Substitutions in a nanobody against uridine kinase

The target, uridine kinase from Bacillaceae: MENIVLNIISKAKIDNRFILGIDGLSRSGKTTLVKKVSKDSQDKKTPFYVFHMDDHIVEHDKRYNTGYKEWFEYYHLQWDVQWDVQWLIDHFFKKLKEASELKLPFYDKESDTPIYRNIKLSSKCIILIEGVFIQRSEWKRFFDYVVFLDCPRDKRFLRESSSTQKNVEKFRNRYWKAEDYYLITEGPINQADLVIKEKERF

The starting binder, a nanobody of 118 residues: QVQLQESGGGLVQAGGSLRLSCAASGYTFSITAMGWYRQAPGKEREFVAAIDTDGYTVYADSVKGRFTISRDNAKNTVYLQMNSLKPEDTAVYYCAALTRDPYPRIYWGQGTQVTVSS

In silico complex, binder last:
């Protein structure tokens, strides 16, 4: 997986910025892959920035117990106080090509609050963005290239904590329903520029 | 592993109705949702409607209130009732089936033409 992503980056025409999306369902290995690629790219003198979409989620009371179904909360309410509308588009995605600095909220789990940070971006760089649901129609146009990590559900579920694995009903109603909604409504596997399959456990 | 066969397309005047059917065969126990996409000439394929195994439905905004998706579990068949058709609904309509065994995958039908004349 890492070598495939490194090859994509090496073939990119980096005359300004290259925005690479790493998509995949929860526990598909996105974060681990992006960390490995980032570490190996630091030695190549091209500035490299990593954004994890889970860092930019809203406070707990805005994404839980809202009166909506749990899958709707997970799919639509994770990243915006106003239901996937304009804020991340205006303050993050639209700025990726040209802004020299970003001011972004980072969700702090301990305090359950956003903590704003300033991030300086080089005019020529590689920007990796990883997360679930990143090929939704509101965001897809901002990526130059998207890789989808295709990992079997049983293998991904074994990566969850033992306490999570014992709460299958919550997992089904919140996470798997949102995944199925994403898969059927946005077609991310068909629209990704590359699909990387992880071997089925046998 | 899943084969999809659409039927029910055709030519209809604006304001008319059509009912599309899609029968799934093969490895159908792994299907978790079925639905419809459409593609007009020169445009990208777009989502229309889907229904999951619990009967939960979702619609694109452009068809909400005019189209109804339903299913017959015994026949592994999904239906799209299209009412109040507009010329803008003219497209090839594709059945889609989402499976999750072992990899998530969408299977596509061959498509059926729907033409709405003014």
């Amino acid at each position: 997986m890492e070598n495939i992503v490194l090859n994509i980056i090496s073939k990119a025409k980096i005359d300004n910025r290259f925005i690479l999306g790493i998509d995949g369902l929860s526990r598909s290995g996105k974060t681990t892959l992006v960390k490995k690629v980032s570490k190996d790219s630091q030695d190549k003198k091209t500035p490299f920035y990593v954004f994890h979409m889970d860092d930019h989620i809203v406070e707990h009371d805005k994404r839980y117990n809202t009166g909506y179904k749990e899958w709707f909360e997970y799919y639509h309410l994770q990243w915006d106080v106003q239901w996937d509308v304009q804020w991340l588009i205006d303050h993050f995605f639209k700025k990726l090509k040209e802004a020299s600095e970003l001011k972004l909220p980072f969700y702090d789990k301990e305090s359950d609050t956003p903590i704003y940070r300033n991030i300086k971006l080089s005019s020529k760089c590689i920007i990796l963005i990883e997360g679930v649901f990143i090929q939704r129609s509101e965001w897809k146009r901002f990526f130059d290239y998207v890789v989808f990590l295709d990992c079997p559900r049983d293998k991904r579920f074994l990566r969850e904590s033992s306490s999570t694995q014992k709460n299958v009903e919550k997992f089904r109603n919140r996470y798997w329903k949102a995944e199925d909604y994403y898969l059927i409504t946005e077609g991310p596997i068909n629209q990704a520029d590359l699909v990387i399959k992880e071997k089925e456990r046998f | 592993q899943v084969q999809l066969q659409e039927s029910g397309g055709g030519l209809v005047q604006a304001g008319g109705s059509l009912r599309l059917s899609c029968a799934a065969s093969g490895y159908t126990f792994s299907i978790t949702a079925m639905g419809w996409y459409r593609q007009a000439p020169g445009k990208e394929r777009e989502f229309v409607a889907a229904i999951d195994t619990d009967g939960y439905t979702v619609y694109a905004d452009s068809v909400k209130g005019r189209f109804t998706i339903s299913r017959d579990n015994a026949k592994n068949t999904v239906y799209l009732q299209m009412n109040s058709l507009k010329p803008e609904d003219t497209a090839v309509y594709y059945c889609a089936a989402l499976t999750r065994d072992p990899y998530p995958r969408i299977y596509w039908g061959q498509g059926t033409q729907v033409t709405v004349s003014s």

The site centres on a helical stretch of the target carrying K177, D180, Y181, L183, I184 and T185. All three of the nanobody's binding loops (CDR1, CDR2 and CDR3) meet it, as do framework residues Y37 and F47. CDR3 also reaches a neighbouring target patch around D150, P152, R153 and E198. Residues are numbered sequentially along each chain, not by an antibody scheme.

All structures and binding changes here come from computer prediction, not from laboratory measurement. Each mutant is made from the running best, initially the starting binder, and compared with it.

1. Where does the V58L mutant stand relative to the running best in predicted binding? Result: Far behind. V58 in CDR2 rests against target Y181, and with leucine there the binder has no reliable modelled placement. Both side chains are hydrophobic, so leucine's extra bulk is the likely problem.

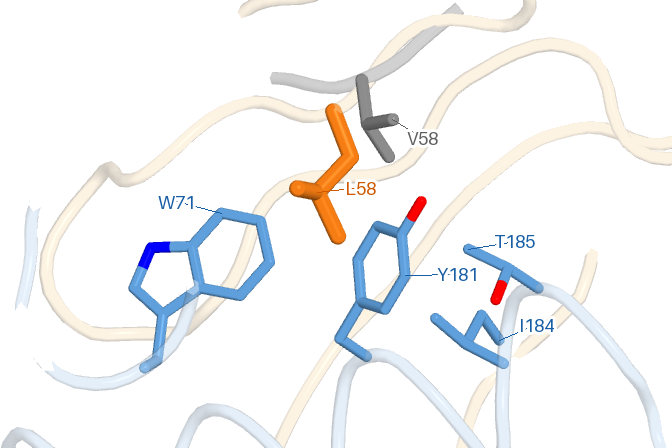
V58L near target W71, Y181, I184 and T185, with the old side chain gray, the new one orange and target residues blue. Each close-up shows one of several predicted models, with close polar atoms joined by dashes; the text follows the consensus of the predictions, so the two can differ.

2. Is Y103Q predicted to strengthen or weaken binding? Result: To weaken it greatly. Y103 in CDR3 lies against target D150, P152, K197 and E198, and hydrogen-bonds to the backbone of E198 and E200. The mutant yields no trustworthy complex, perhaps because glutamine is too short to cover this patch and reach the backbone.

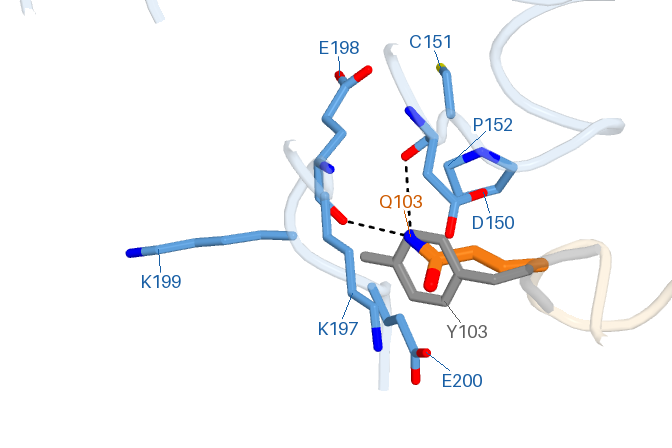
Y103Q with target D150, P152, K197, E198 and E200.

3. Does V58A leave predicted affinity intact? Result: No, it increases. Alanine keeps the contact that valine makes with target Y181. The contacts alone do not explain the gain, though a smaller side chain may let CDR2 settle more comfortably against the helix. V58A is carried forward.

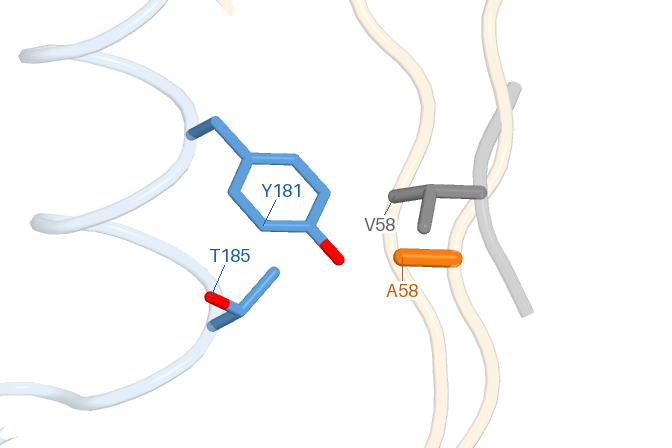
V58A beside target Y181 and T185.

4. Consider Y103P. Does it raise, lower or preserve modelled binding? Result: It lowers it sharply. In the running best, the tyrosine touches target D150, P152 and E198 and hydrogen-bonds to the E198 backbone. With proline, the binder's position becomes uncertain. Proline lacks tyrosine's reach and hydrogen-bond donor, and may also distort CDR3.

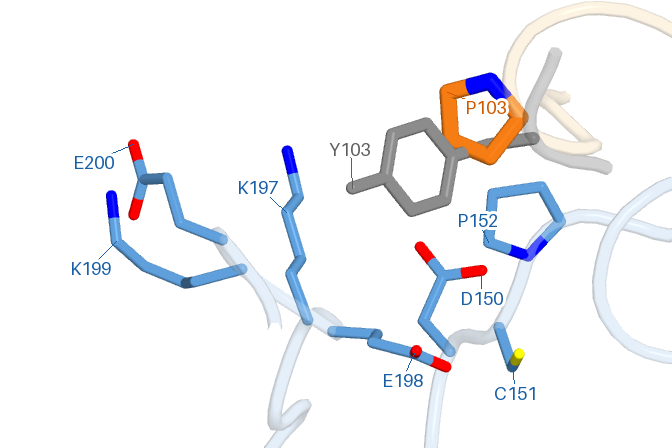
Y103P with target D150, P152 and E198.

5. How does I106F alter predicted recognition of the target? Result: Recognition becomes much worse. I106 in CDR3 only grazes target L183 and I184, whereas phenylalanine presses against I184 and N190. Binder Y56 gains contact with target Y181, while binder P102 loses target E200. The large ring may nudge the whole binder into a poorer fit.

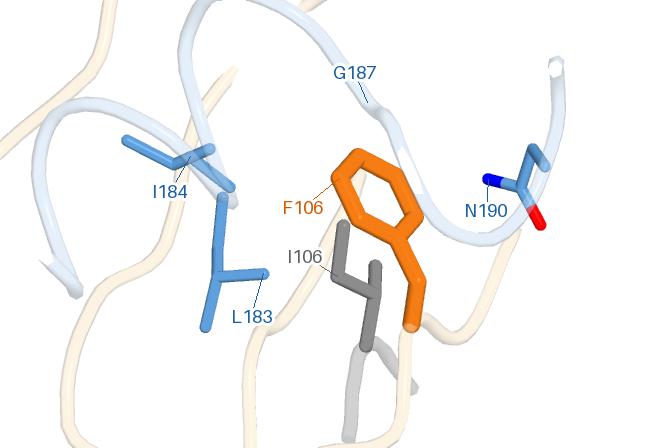
I106F among target L183, I184, G187 and N190.

6. Where does D101E stand against the running best in computed binding? Result: About level. D101 in CDR3 has no consistent partner on the target, and the longer glutamate reaches target R153 to form a salt bridge. That brings no clear benefit, possibly because exposed charges are already well solvated. D101 stays.

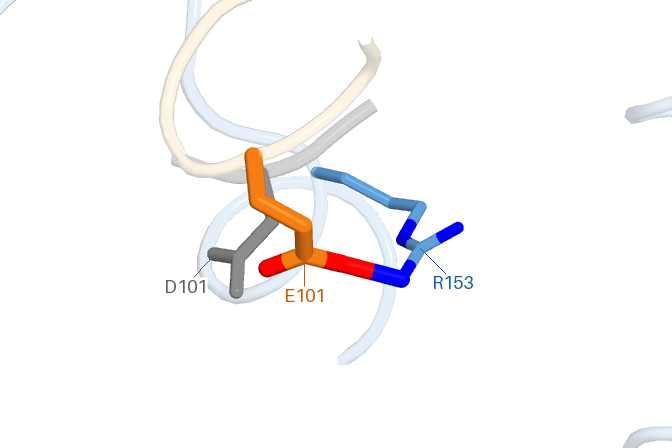
D101E beside target R153.

7. Is A33L predicted to strengthen or weaken binding? Result: To weaken it severely. A33 in CDR1 sits against target I184. Leucine keeps that contact and adds target D180, but binder L98 loses its own contact with I184. The larger side chain probably crowds a spot where the binder already lies close to the helix.

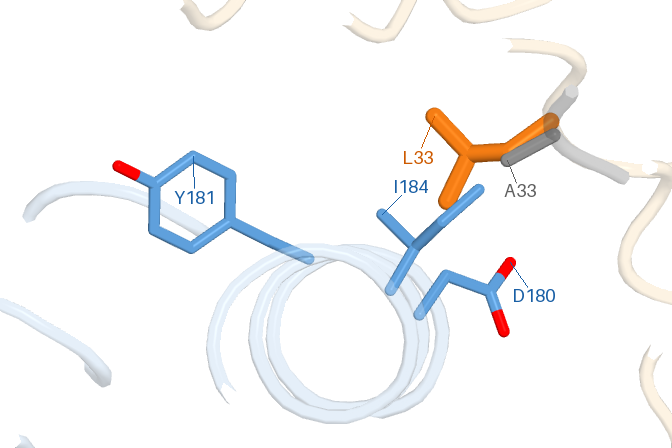
A33L with target D180, Y181 and I184.

8. Does P104K leave expected affinity intact? Result: No, it drops steeply. P104 in CDR3 nestles against the hydrophobic target residues L183 and I189, and the lysine mutant cannot be placed with confidence. A long, charged side chain probably suits this patch poorly, and the loop also loses proline's rigidity.

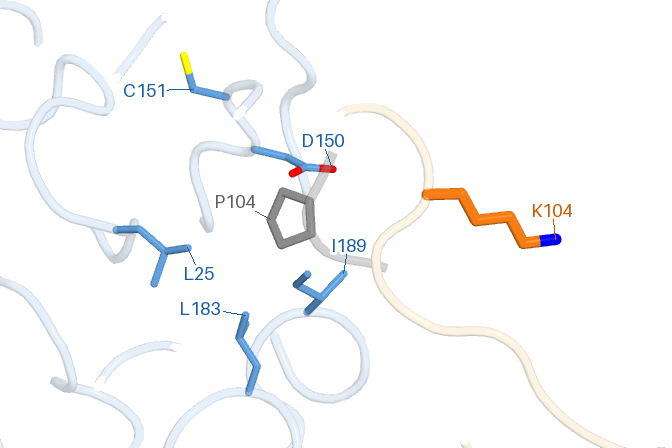
P104K overlaid on the earlier design's pose, with target D150, C151, L183 and I189.

9. Consider P104D. Does it raise, lower or preserve predicted binding? Result: It lowers it. Aspartate trades proline's contacts with target L183 and I189 for salt bridges to target R153 and R156. Binder Y56 gains target Y181, but binder T32 loses its hydrogen bond to target D180, and binder L98 and Y103 stop packing against target I184 and E198, respectively. The new charge pairs apparently fail to repay this disruption.

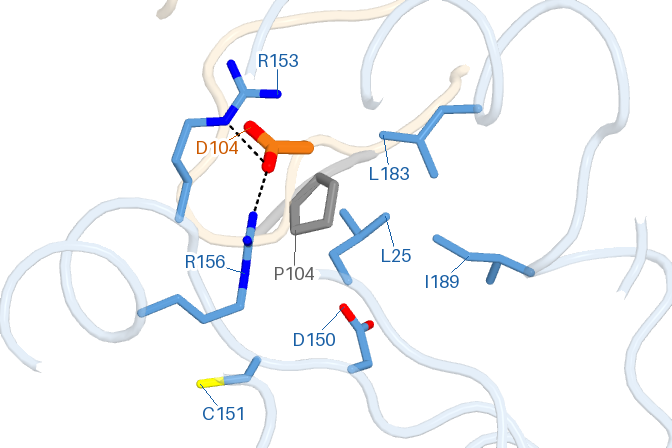
P104D with target R153, R156, L183 and I189.

10. How does Y56T alter modelled recognition of the target? Result: Recognition improves. Y56 in CDR2 leans on target K69, whereas threonine meets target W71 and K177 and hydrogen-bonds to the latter. Elsewhere, binder R100 gains target W176 and binder D101 pairs with target R153, while binder L98 loses target I184. The short polar side chain seems better matched to K177, although the CDR3 adjustments may contribute. Y56T joins V58A in the running best.

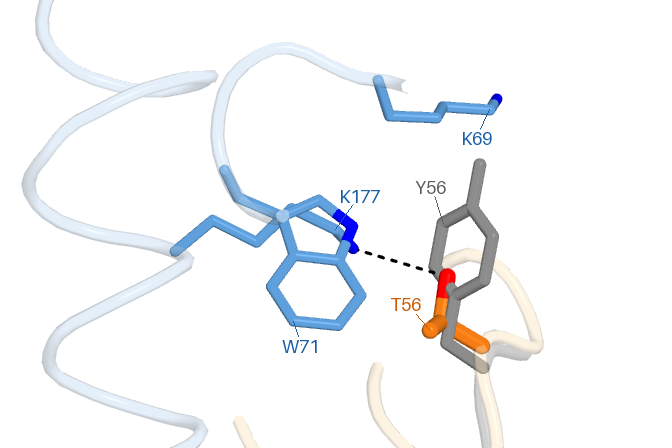
Y56T near target K69, W71 and K177.

11. Where does R100H stand relative to the running best in predicted binding? Result: Ahead. R100 in CDR3 forms a salt bridge with target D180 and lies against target W176 and R153. Histidine stays against R153 and hydrogen-bonds to both it and D180. Being mostly neutral, it plausibly avoids the repulsion between two arginines. The loop also adjusts: binder P102 and P104 gain target P152 and D150, respectively, while P102 loses target E200 and a backbone hydrogen bond to target R153, and binder D101 loses its salt bridge. R100H is carried forward.

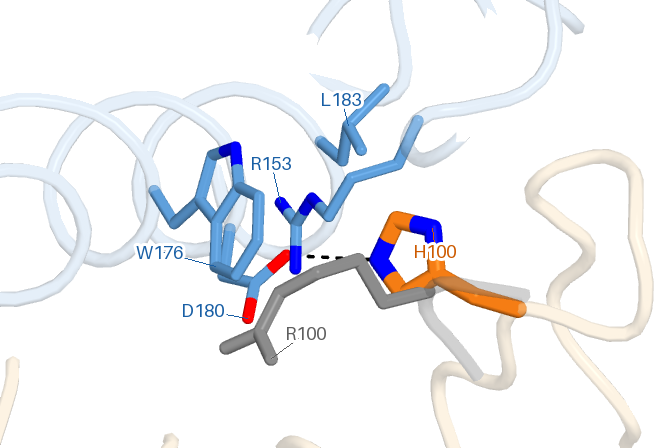
R100H with target R153, W176, D180 and L183.

12. Is L98Y predicted to strengthen or weaken binding? Result: To weaken it greatly. L98 in CDR3 fits against target D180 and L183, and tyrosine leaves no dependable binding arrangement. Its rigid ring and hydroxyl may be a poor match for a space that suits leucine.

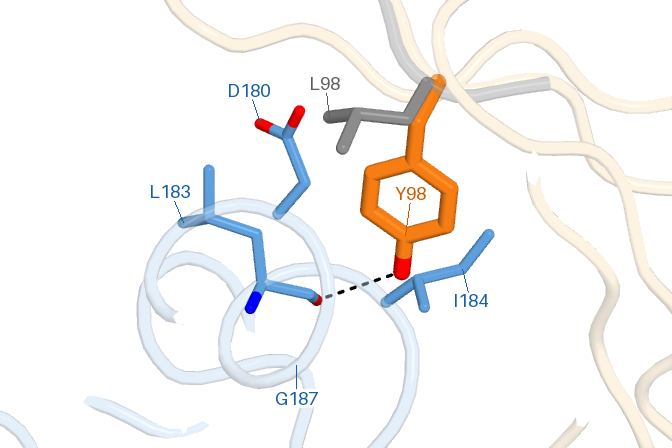
L98Y near target D180, L183, I184 and G187.

13. Does P104G leave computed affinity intact? Result: No, it falls a long way. Proline now contacts target D150 and I189. Glycine merely brushes target L183 and I189, and binder H100 loses its hydrogen bond to target R153. Together with the lysine and aspartate mutants, this suggests that proline supplies both nonpolar packing and loop shape.

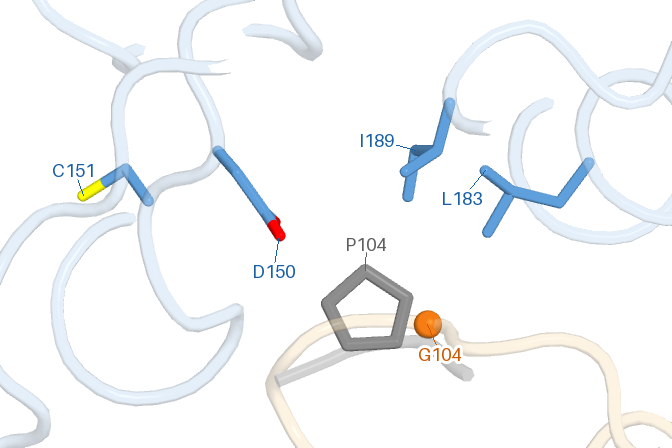
P104G with target D150, C151, L183 and I189.

14. Consider D52E. Does it raise, lower or preserve expected binding? Result: It roughly preserves it. D52 in CDR2 forms a salt bridge with target K177, while glutamate instead sits near the like-charged target D180. That exchange looks unfavourable, so the contacts do not explain the tolerance. D52 stays.

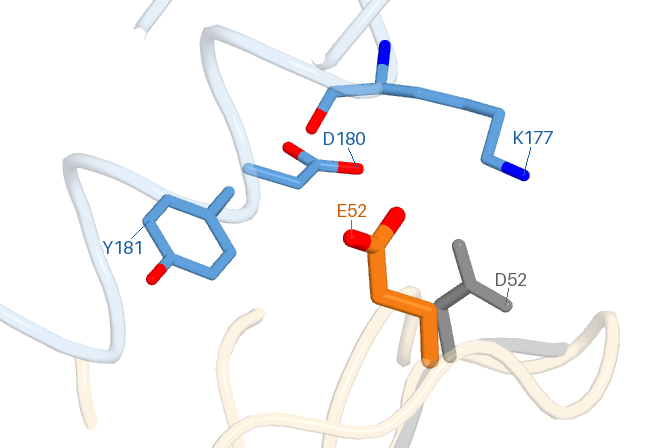
D52E beside target K177, D180 and Y181.

15. How does Y103R alter predicted recognition of the target? Result: Recognition is essentially unchanged. Like tyrosine, arginine lies along target D150, P152 and K197 and hydrogen-bonds to the E198 backbone. It adds a bond to the target's D150 backbone and salt bridges to D150 and E200. Its length and flat, hydrogen-donating tip probably let it stand in where glutamine and proline cannot. Y103 is retained.

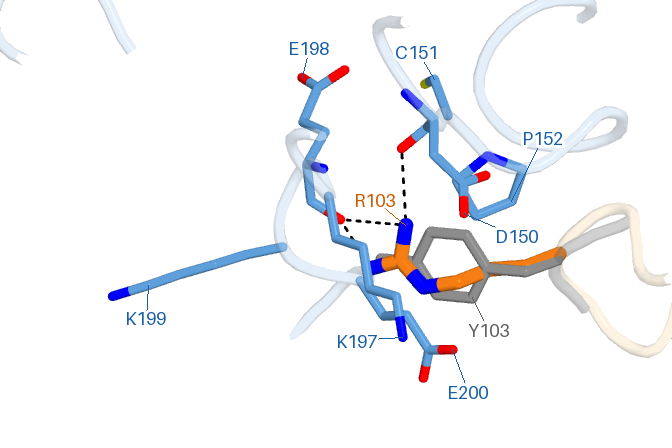
Y103R with target D150, P152, K197, E198 and E200.

16. Where does D54Y stand against the running best in modelled binding? Result: Roughly level. D54 in CDR2 forms salt bridges with target R172 and K177. Tyrosine rests against both and hydrogen-bonds to R172, while binder D52 and T56 lose their salt bridge and hydrogen bond to target K177. New packing may offset the lost polar interactions. D54 stays.

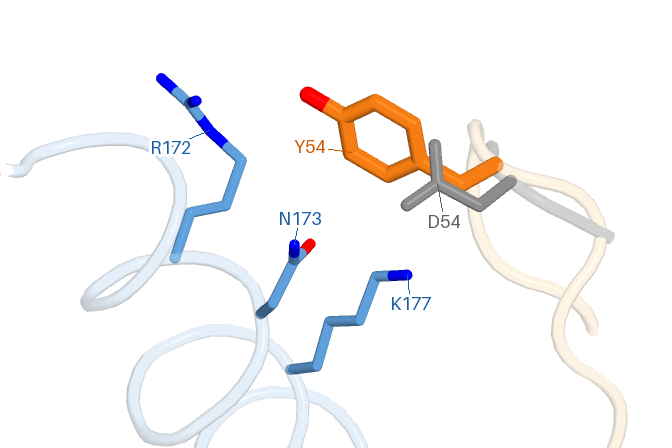
D54Y near target R172, N173 and K177.

17. Is L98D predicted to strengthen or weaken binding? Result: To weaken it severely. Leucine covers target D180 and L183, and with aspartate no convincing complex emerges. The substitution likely removes hydrophobic contact while putting a negative charge beside D180.

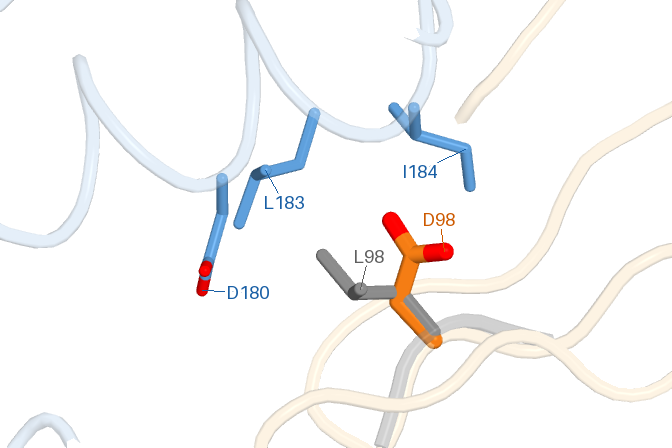
L98D overlaid on the earlier design's pose, with target D180, L183 and I184.

The best design overall is Y56T+V58A+R100H, which has a confidently modelled interface and is predicted to bind far better than the starting binder. Its sequence: QVQLQESGGGLVQAGGSLRLSCAASGYTFSITAMGWYRQAPGKEREFVAAIDTDGTTAYADSVKGRFTISRDNAKNTVYLQMNSLKPEDTAVYYCAALTHDPYPRIYWGQGTQVTVSS

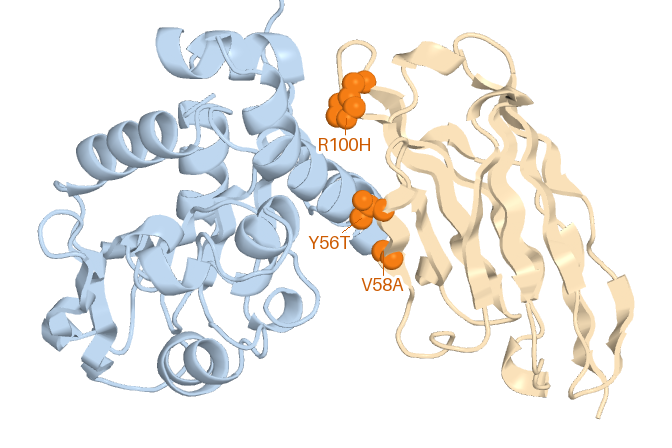
The final complex, with the target pale blue, the binder pale orange and the side chains of Y56T+V58A+R100H as orange spheres.

What does this target want from a binder? The predictions favor a CDR3 anchored by a medium-sized hydrophobic leucine at 98, a rigid proline at 104, and a long, flat-ended hydrogen-bond donor at 103, either tyrosine or arginine, reaching the target's E198 backbone. At binder position 100, between target R153 and D180, they prefer histidine to arginine.

In CDR2, they favor a compact polar threonine at 56, facing target W71 and K177, and a small alanine at 58 against target Y181. Binder D52 and D54 complement the target's positive charges, but each tolerates the replacement tried. Binder T32, Y37, F47 and A50 also contact the helical stretch, though their importance is untested.

The predictions argue against extra bulk at binder positions 33, 58 and 106, tyrosine or aspartate at 98, shorter side chains at 103, and replacing P104. They also suggest that fit matters more here than additional charge pairs, since the new salt bridges of D101E, P104D and Y103R bring no gain in predicted binding.